The target is a PepSY domain-containing protein from Thermogemmatispora.

Target sequence: MPAQLASGSGAGTDGEKERQTGWAIPRRRQGVPAFTEEDVRAYLGEHPPLYTMFGAIPAVGSVRFLSSAEAASLLRQGRAGQALAALPPEQEQVCLVELLGPFQIHDPLRPLGRVAPIASRLYLVIDASNGALLTWAPVDR

Starting minibinder sequence: QRYYISVIPLFKHKGVLNLLAQAVRESDDEPVRAVNVDAKIKKGETIVDVARRVRSELLAEGFLNINQ

The two are predicted to dock like this:
């Protein structure tokens, strides 16, 4: 039972979202999408990814409001296929954001090894109805 | 095939850490399964501590039980 809670967070759940805090685009509009491209860009500027090396605002390559099925197609083309397993049902709308690197991605649990690889891009998949981050994927090349 | 769990933090906001957890194939470092996790940072925990806890929870869930 406890183990399954990790997979359910970030989905567009109701009723519990007031206590599930964290990184999420604020709702600014009724309906779907609940926010605009400008809202996404502003929020990323205020709350950037950890790997932008202090004070750097990530360059946003694109912000697209798409069906989950359309986002899946773009993620495959962008070699971010590992994100596909976390996508919501095909018809649901997501916000697909491409952040332009480089990003130095570090797995803090990687065995004694070298510096983590450099990602050239990060894809963020955001629930268009509530701004929650559904998944993300770094791309090495 | 052998797999390991990679746990990569991306955002930290309001005491919550967002992480990408991946089951990664050892032979070519290809991620074959992924889940996005929001984890509250407990008092005194470092980012490494949270990542270890998330990895332990995913192991207990059978996250590495990959079909084929």
């Amino acid at each position: 039972m406890p183990a399954q809670l990790a997979s359910g967070s970030g989905a567009g759940t109701d009723g519990e979202k007031e206590r599930q805090t964290g990184w999420a685009i604020p709702r600014r509009r009724q309906g779907v999408p609940a926010f605009t491209e400008e809202d996404v860009r502003a929020y990323l500027g205020e709350h950037p990814p950890l790997y932008t090396m202090f004070g750097a605002i990530p360059a946003v390559g694109s912000v697209r409001f798409l069906s989950s099925a359309e986002a899946a197609s773009l993620l495959r083309q962008g070699r971010a296929g590992q994100a596909l397993a976390a996508l919501p049902p095909e018809q649901e709308q997501v916000c697909l954001v491409e952040l332009l690197g480089p990003f130095q991605i570090h797995d803090p649990l990687r065995p004694l090894g070298r510096v983590a690889p450099i990602a050239s891009r990060l894809y963020l998949v955001i629930d268009a109805s509530n701004g929650a981050l559904l998944t993300w994927a770094p791309v090495d090349r | 095939q052998r797999y390991y769990i990679s746990v990569i933090p991306l955002f930290k906001h309001k005491g919550v850490l967002n992480l990408l957890a991946q089951a990664v194939r050892e032979s070519d470092d290809e991620p074959v399964r992924a889940v996005n996790v929001d984890a509250k940072i407990k008092k005194g925990e470092t980012i490494v501590d949270v990542a270890r806890r998330v990895r332990s929870e995913l192991l207990a869930e059978g996250f590495l039980n990959i079909n084929q």

All structures and reported effects are computational predictions, not measurements.

The first mutant is L20Y+D38K. Leu20, in the binder's second strand, packs on target Trp136, while Asp38, in the third, only grazes target Ser9. The mutant is predicted to engage the target less tightly than the starting design, which remains the current lead. Tyr20 keeps Trp136 and hydrogen-bonds to target Thr135, and Lys38 makes little contact. The binder shifts and loses packing on target Pro49 and Leu134, which may outweigh the new bond.

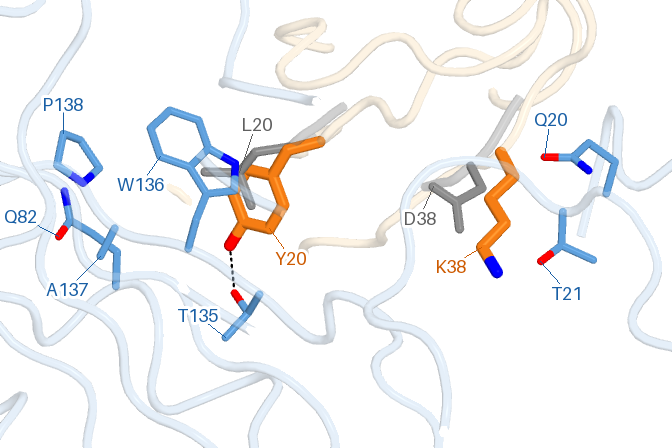
L20Y+D38K near target Thr21, Thr135 and Trp136, with old side chains gray, new ones orange and target residues blue. Throughout, dashed lines are the polar contacts of just the one model drawn; a bond that most other predictions lack is treated as absent in the text.

P9V+V48P alters first-strand Pro9, which packs on target Tyr51 and Pro108, and Val48, a helix residue that brushes Pro108. In terms of predicted binding, it is a step backward. Val9 gains a backbone hydrogen bond to target His106, which proline cannot donate, and Pro48 packs on Pro108. However, Val9 does not pack on Tyr51, and binder His13 loses its bond to target Tyr43, possibly offsetting these gains.

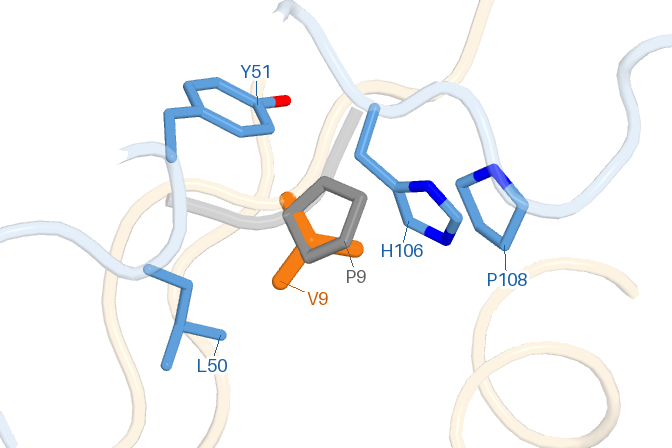
P9V with target Tyr51, His106 and Pro108.

V7K+F11W changes two first-strand residues. Val7 rests on target Leu109, and Phe11 sits in a hydrophobic pocket formed by target Trp23, Leu44, Pro48, Pro49, Leu124 and Leu133. Binding drops sharply in the model. Lys7 forms a salt bridge with target Asp107, but Trp11 keeps only Trp23, Pro49 and Leu133, and neighboring binder residues lose packing. The pocket seems poorly engaged in this combination, though neither mutation can be blamed alone.

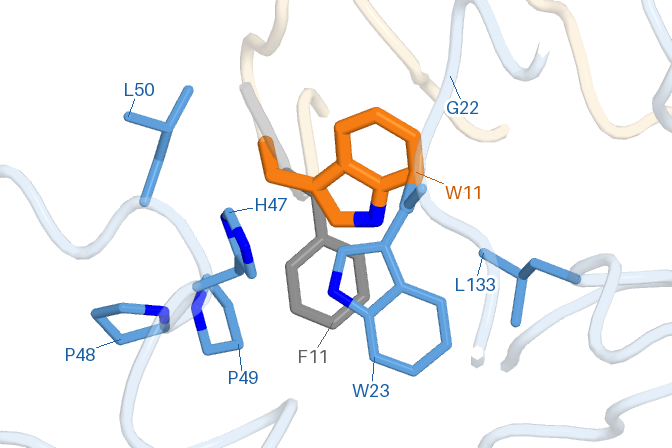
F11W with target Trp23, Pro49 and Leu133.

F11R+E61Y replaces the same pocket residue along with helix residue Glu61, which lightly touches target Gln4. The binder's predicted affinity falls steeply, and no reliable bound structure emerges. The cost of placing a charge among nonpolar side chains is a likely cause.

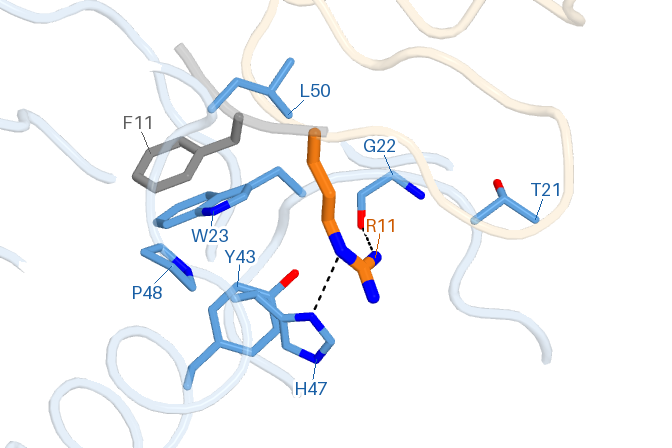
F11R with target Trp23, Tyr43 and Pro48.

In L10W+E57I, the original Leu10 pairs its backbone with target Leu50 and packs on target Pro49 and Trp136, while helix residue Glu57 has no stable contact. The binding outlook is likely negative. Trp10 additionally reaches target Tyr51, Phe103 and Leu122, and Ile57 meets the target's N-terminus. Binder Pro9 loses Tyr51, but the otherwise richer contacts do not explain the decline.

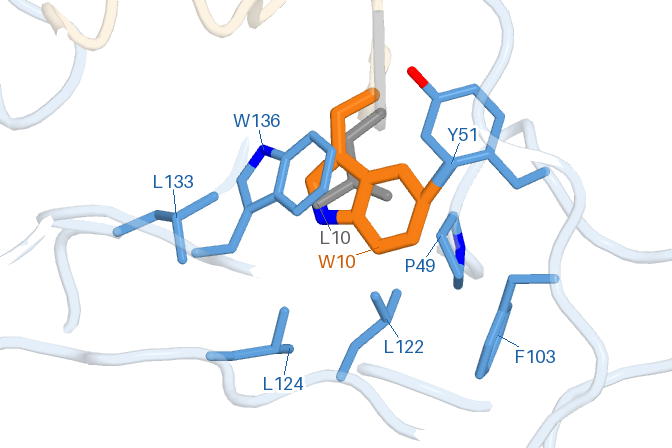
L10W with target Tyr51, Phe103, Leu122 and Trp136.

L10Q+F11I replaces the adjacent binder residues that cover target Trp136 and fill the pocket. This mutant is predicted to engage the target far less tightly than the current lead, and its placement is uncertain. A polar glutamine and a smaller, branched isoleucine probably cover this hydrophobic surface poorly.

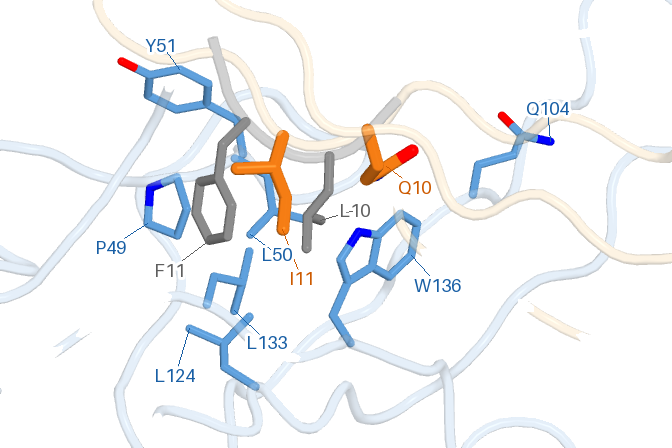
L10Q+F11I with target Pro49, Leu124, Leu133 and Trp136.

F11W+R52A combines a change at the pocket's Phe11 with one at helix residue Arg52, which skims target Leu109. For predicted binding, this is a large improvement, and the mutant becomes the current lead. The binder settles into a new position, where Trp11 packs on target Trp23, His47, Pro49, Tyr51 and Leu124 and hydrogen-bonds to the His47 backbone. Ala52 remains peripheral. The indole offers a broad ring and a hydrogen-bond donor that phenylalanine lacks, which may suit the pocket. Since V7K+F11W fared so differently, the accompanying mutation evidently matters.

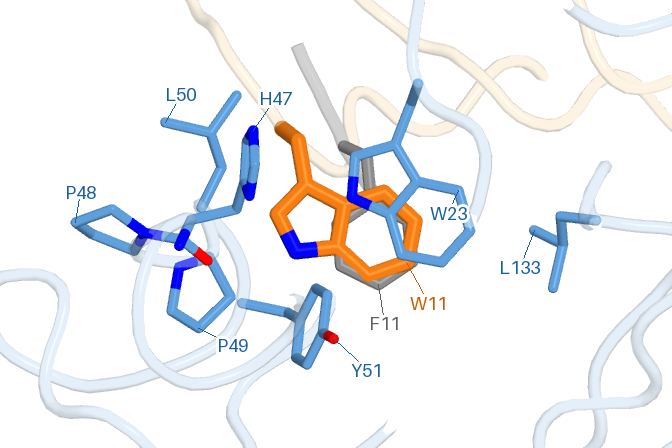
F11W with target Trp23, His47, Pro49 and Tyr51.

I8L+I47K changes first-strand Ile8, which packs on target Ile105, Asp107 and Trp136, and helix residue Ile47, which grazes target Leu50. Modelled binding drops substantially. Leu8 keeps the same partners and Lys47 has none, but the binder moves and its Trp11 loses target Tyr51. Leucine's weaker preference for strands, or the new charge on the helix, could be responsible.

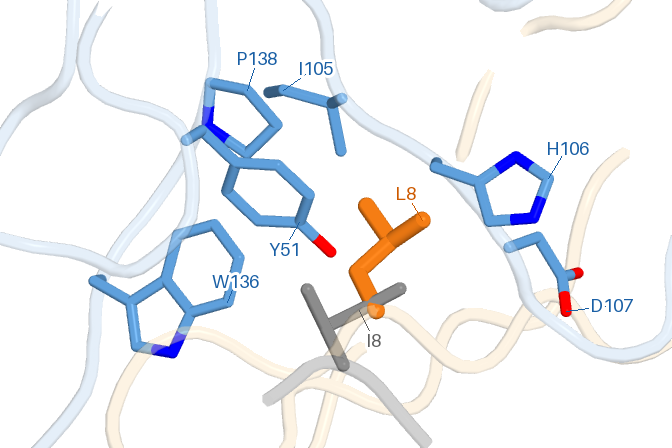
I8L with target Ile105, Asp107 and Trp136.

R33Q+A51M involves third-strand Arg33, which has no lasting target contact, and helix residue Ala51, which lies against target Leu109. Predicted affinity falls markedly. Gln33 barely reaches target Gln82, while Met51 packs on target Pro108 instead of Leu109. Binder Pro9 loses Pro108 and Trp11 loses target Tyr51, suggesting that the longer methionine displaces the binder from this loop.

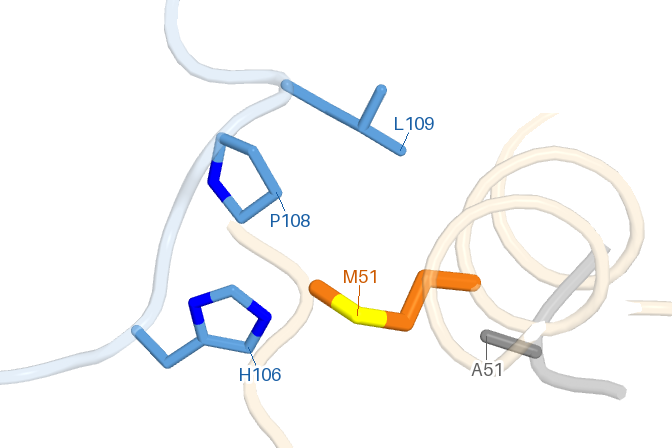
A51M with target Pro108 and Leu109.

E30D+L58M makes conservative changes at third-strand Glu30, which brushes target Gln82, and helix residue Leu58, which has no steady partner on the target. The predicted outlook for binding is strongly negative. Neither new side chain holds a contact, yet the binder shifts and Trp11 again leaves target Tyr51. Local contacts do not account for so large an effect.

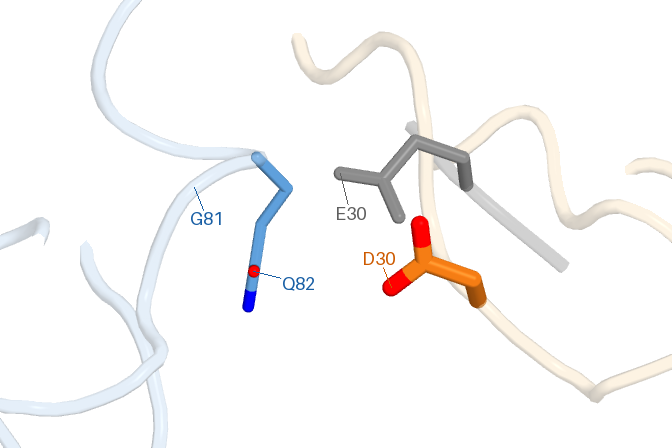
E30D with target Gly81 and Gln82.

K12Y+L20I replaces first-strand Lys12, marginally in contact with target Leu50, and Leu20, now packed on target Thr135 and Trp136. The mutant is expected to bind much less tightly than the current lead. Tyr12 packs on Leu50 and Ile20 keeps both partners. The cost may lie elsewhere, as binder Val7 and Asp38 lose hydrogen bonds and Trp11 loses target Tyr51.

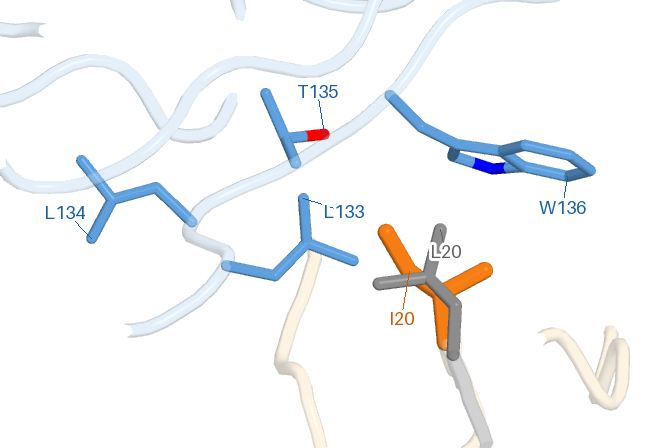
L20I with target Thr135 and Trp136.

In D38F+F63M, the original Asp38 packs on target Gly22 and hydrogen-bonds to the backbone of target Trp23, whereas loop residue Phe63 makes no consistent contact. This is a major step backward in predicted binding. The binder is repositioned, with Phe38 and Met63 meeting target Gln4 and Leu5. Phenylalanine has no side-chain hydrogen-bonding group, and these N-terminal contacts apparently do not replace the link to Trp23.

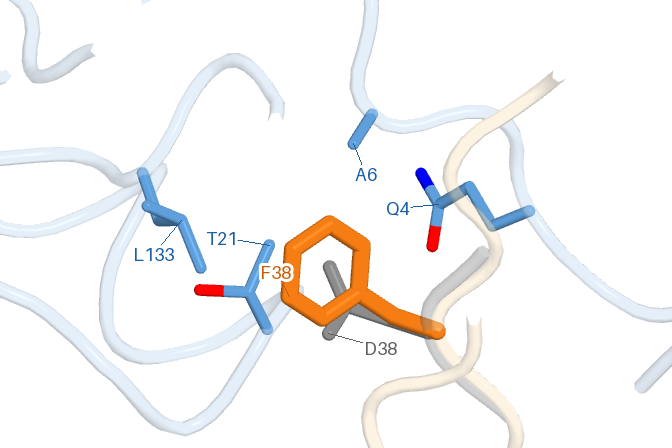
D38F with target Gln4, Ala6 and Thr21, the old binder laid onto the new pose.

L10M+E30Y changes Leu10, now packed on target Tyr51 and Trp136, and Glu30, at the fringe of target Gln82. Binding rises in the model, and this mutant becomes the current lead, retaining F11W+R52A. Met10 keeps the backbone pairing with target Leu50 and extends its packing to target Leu133. Tyr30 lies on Gln82 and Ala85 of a target helix. The binder shifts, and Trp11 gains target Ala24. A flexible hydrophobic chain at the center and a ring at the edge may both improve the fit, but their contributions are not separated.

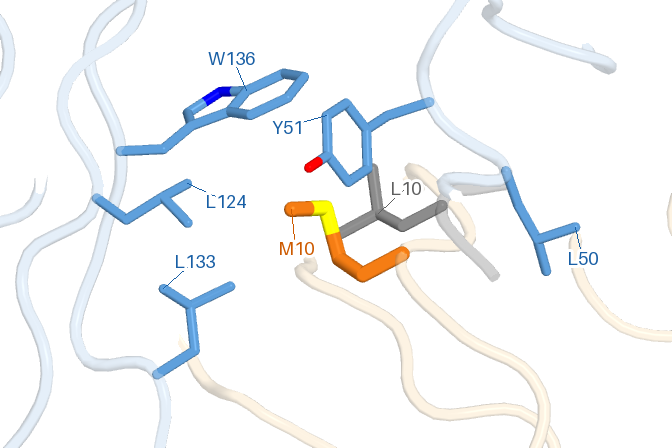
L10M with target Tyr51, Leu133 and Trp136.

N18D+E61R alters second-strand Asn18, loosely adjacent to target Gly22, Trp23 and Ala24, and Glu61, which now forms a salt bridge with target Arg19. Computed affinity falls sharply, with no dependable structure for the complex. Arg61 would presumably repel Arg19, and Asp18 would bring a charge near a largely nonpolar patch.

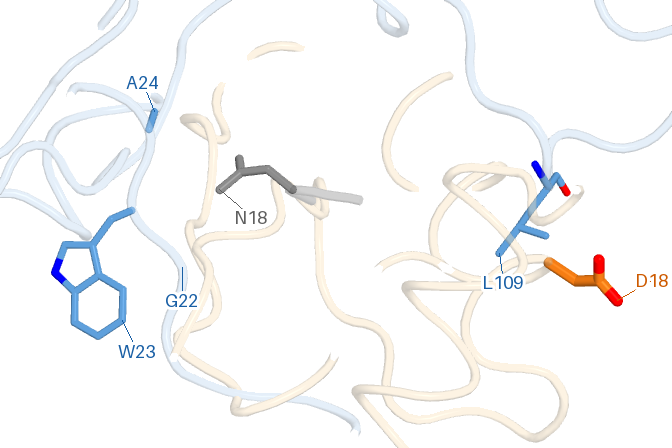
N18D with target Gly22, Trp23 and Ala24, the variant laid onto the earlier design's pose.

M10Y+K40M replaces Met10, packed on target Tyr51, Leu133 and Trp136, and third-strand Lys40, which packs on target Glu18 and pairs with its backbone. The binding outlook is likely very negative. Tyr10 keeps its predecessor's partners and adds target Trp23, but Met40 loses contact and the binder moves. Loss of the Glu18 pairing may contribute, as may a rigid ring at position 10, where tryptophan also accompanied a decline.

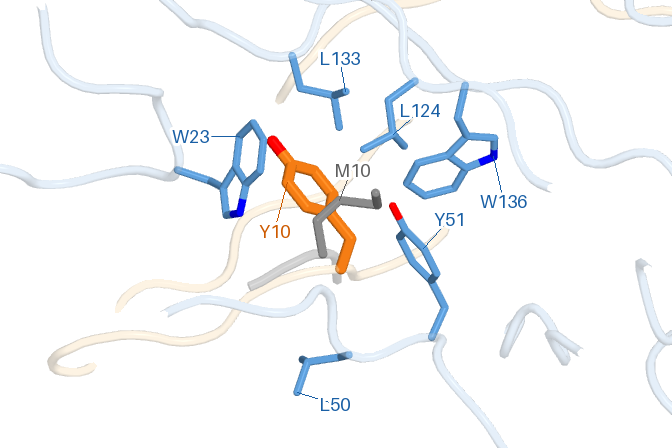
M10Y with target Trp23, Tyr51, Leu133 and Trp136.

K42M+E57K changes loop residue Lys42, which grazes target Glu18, and Glu57, now salt-bridged to target Arg19. The mutant is predicted to engage the target far more weakly than the current lead. Neither replacement holds a target contact, and the binder shifts. As with E61R, reversing a charge that faces Arg19 is a plausible cause.

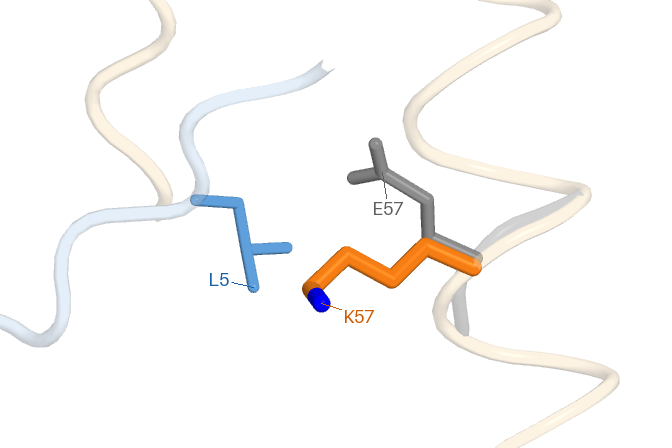
E57K with target Leu5, the old binder laid onto the new pose.

W11Y+L20M replaces Trp11, now enclosed by target Ala24, Tyr43, Leu44, His47, Tyr51, Leu124 and Leu133, and Leu20, which covers target Leu133, Thr135 and Trp136. In predicted binding, it is a large step backward. Tyr11 keeps His47 and Leu133 but otherwise trades those partners for target Trp23, Pro48 and Pro49, while Met20 loses Leu133. The smaller ring probably cannot fill the space that the indole occupies.

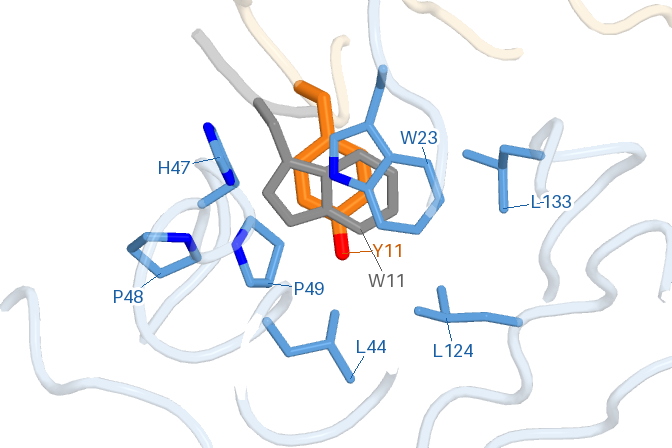
W11Y with target Trp23, His47, Pro49 and Leu133.

M10L+N18L restores leucine in place of Met10, which spans target Tyr51, Leu133 and Trp136, and replaces Asn18, which skirts target Trp23. Modelled binding drops steeply. Leu10 packs only on Trp136, Leu18 settles on target Thr21 and Trp23, and binder Trp11 loses target Ala24 and Tyr43. This is consistent with methionine supporting the current lead's fit, although Leu18 could also disturb it.

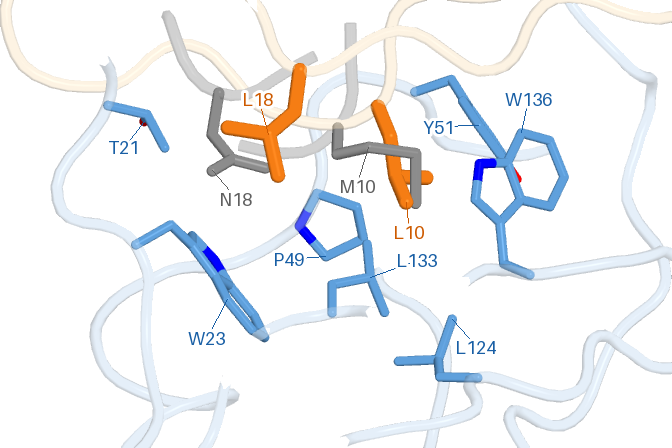
M10L+N18L with target Thr21, Trp23 and Trp136.

K12I+N36D changes Lys12, lightly touching target His47 and Leu50, and third-strand Asn36, which pairs with the backbone of target Gly22 and hydrogen-bonds to that of target Leu133. Predicted affinity falls greatly, and the binder cannot be placed with confidence. Aspartate lacks asparagine's side-chain donor, so it may lose the Leu133 bond while burying a charge. Ile12 may share the responsibility.

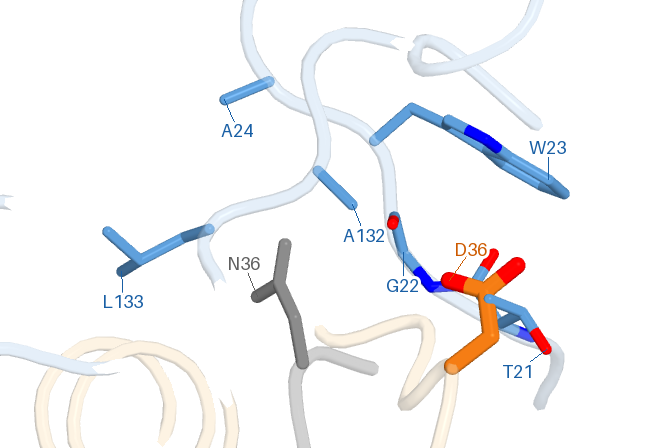
N36D with target Gly22, Trp23 and Leu133, the variant laid onto the earlier design's pose.

The best design overall carries L10M+F11W+E30Y+R52A. It has a confidently modelled interface and is predicted to bind far better than the starting design.

Final minibinder sequence: QRYYISVIPMWKHKGVLNLLAQAVRESDDYPVRAVNVDAKIKKGETIVDVAARVRSELLAEGFLNINQ

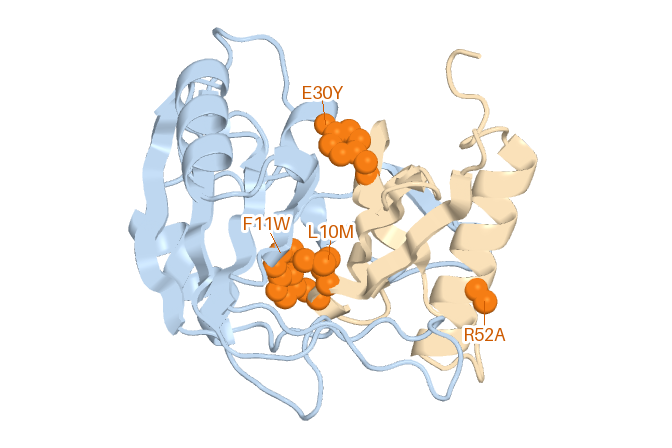
The final complex, with the target pale blue, the binder pale orange and side chains that differ from the start as orange spheres.

For this target, the predictions favor a hydrophobic first strand that pairs with the backbone of target Leu50 and Tyr51. Tryptophan at binder position 11 fills the pocket around target Tyr43, His47, Tyr51, Leu124 and Leu133, and flexible methionine at position 10 spans Tyr51, Leu133 and Trp136. Binder Ile8 and Leu20 also cover Trp136, while Pro9 and the small Ala51 meet target Pro108 and Leu109, respectively.

Around this center, the predictions favor binder Asn36, Asp38 and Lys40 pairing with the backbone of target Gly22, Gln20 and Glu18. They also favor glutamates at binder positions 57 and 61 facing target Arg19, and tyrosine at position 30 against the target helix. They disfavor charged or smaller residues at position 11, polar or aromatic ones at 10, bulk at 51, aspartate at 36 and positive charge opposite Arg19. Because mutations were tested in pairs, each preference is an inference. Added local contacts often accompany weaker predicted binding when the binder shifts or loses packing elsewhere.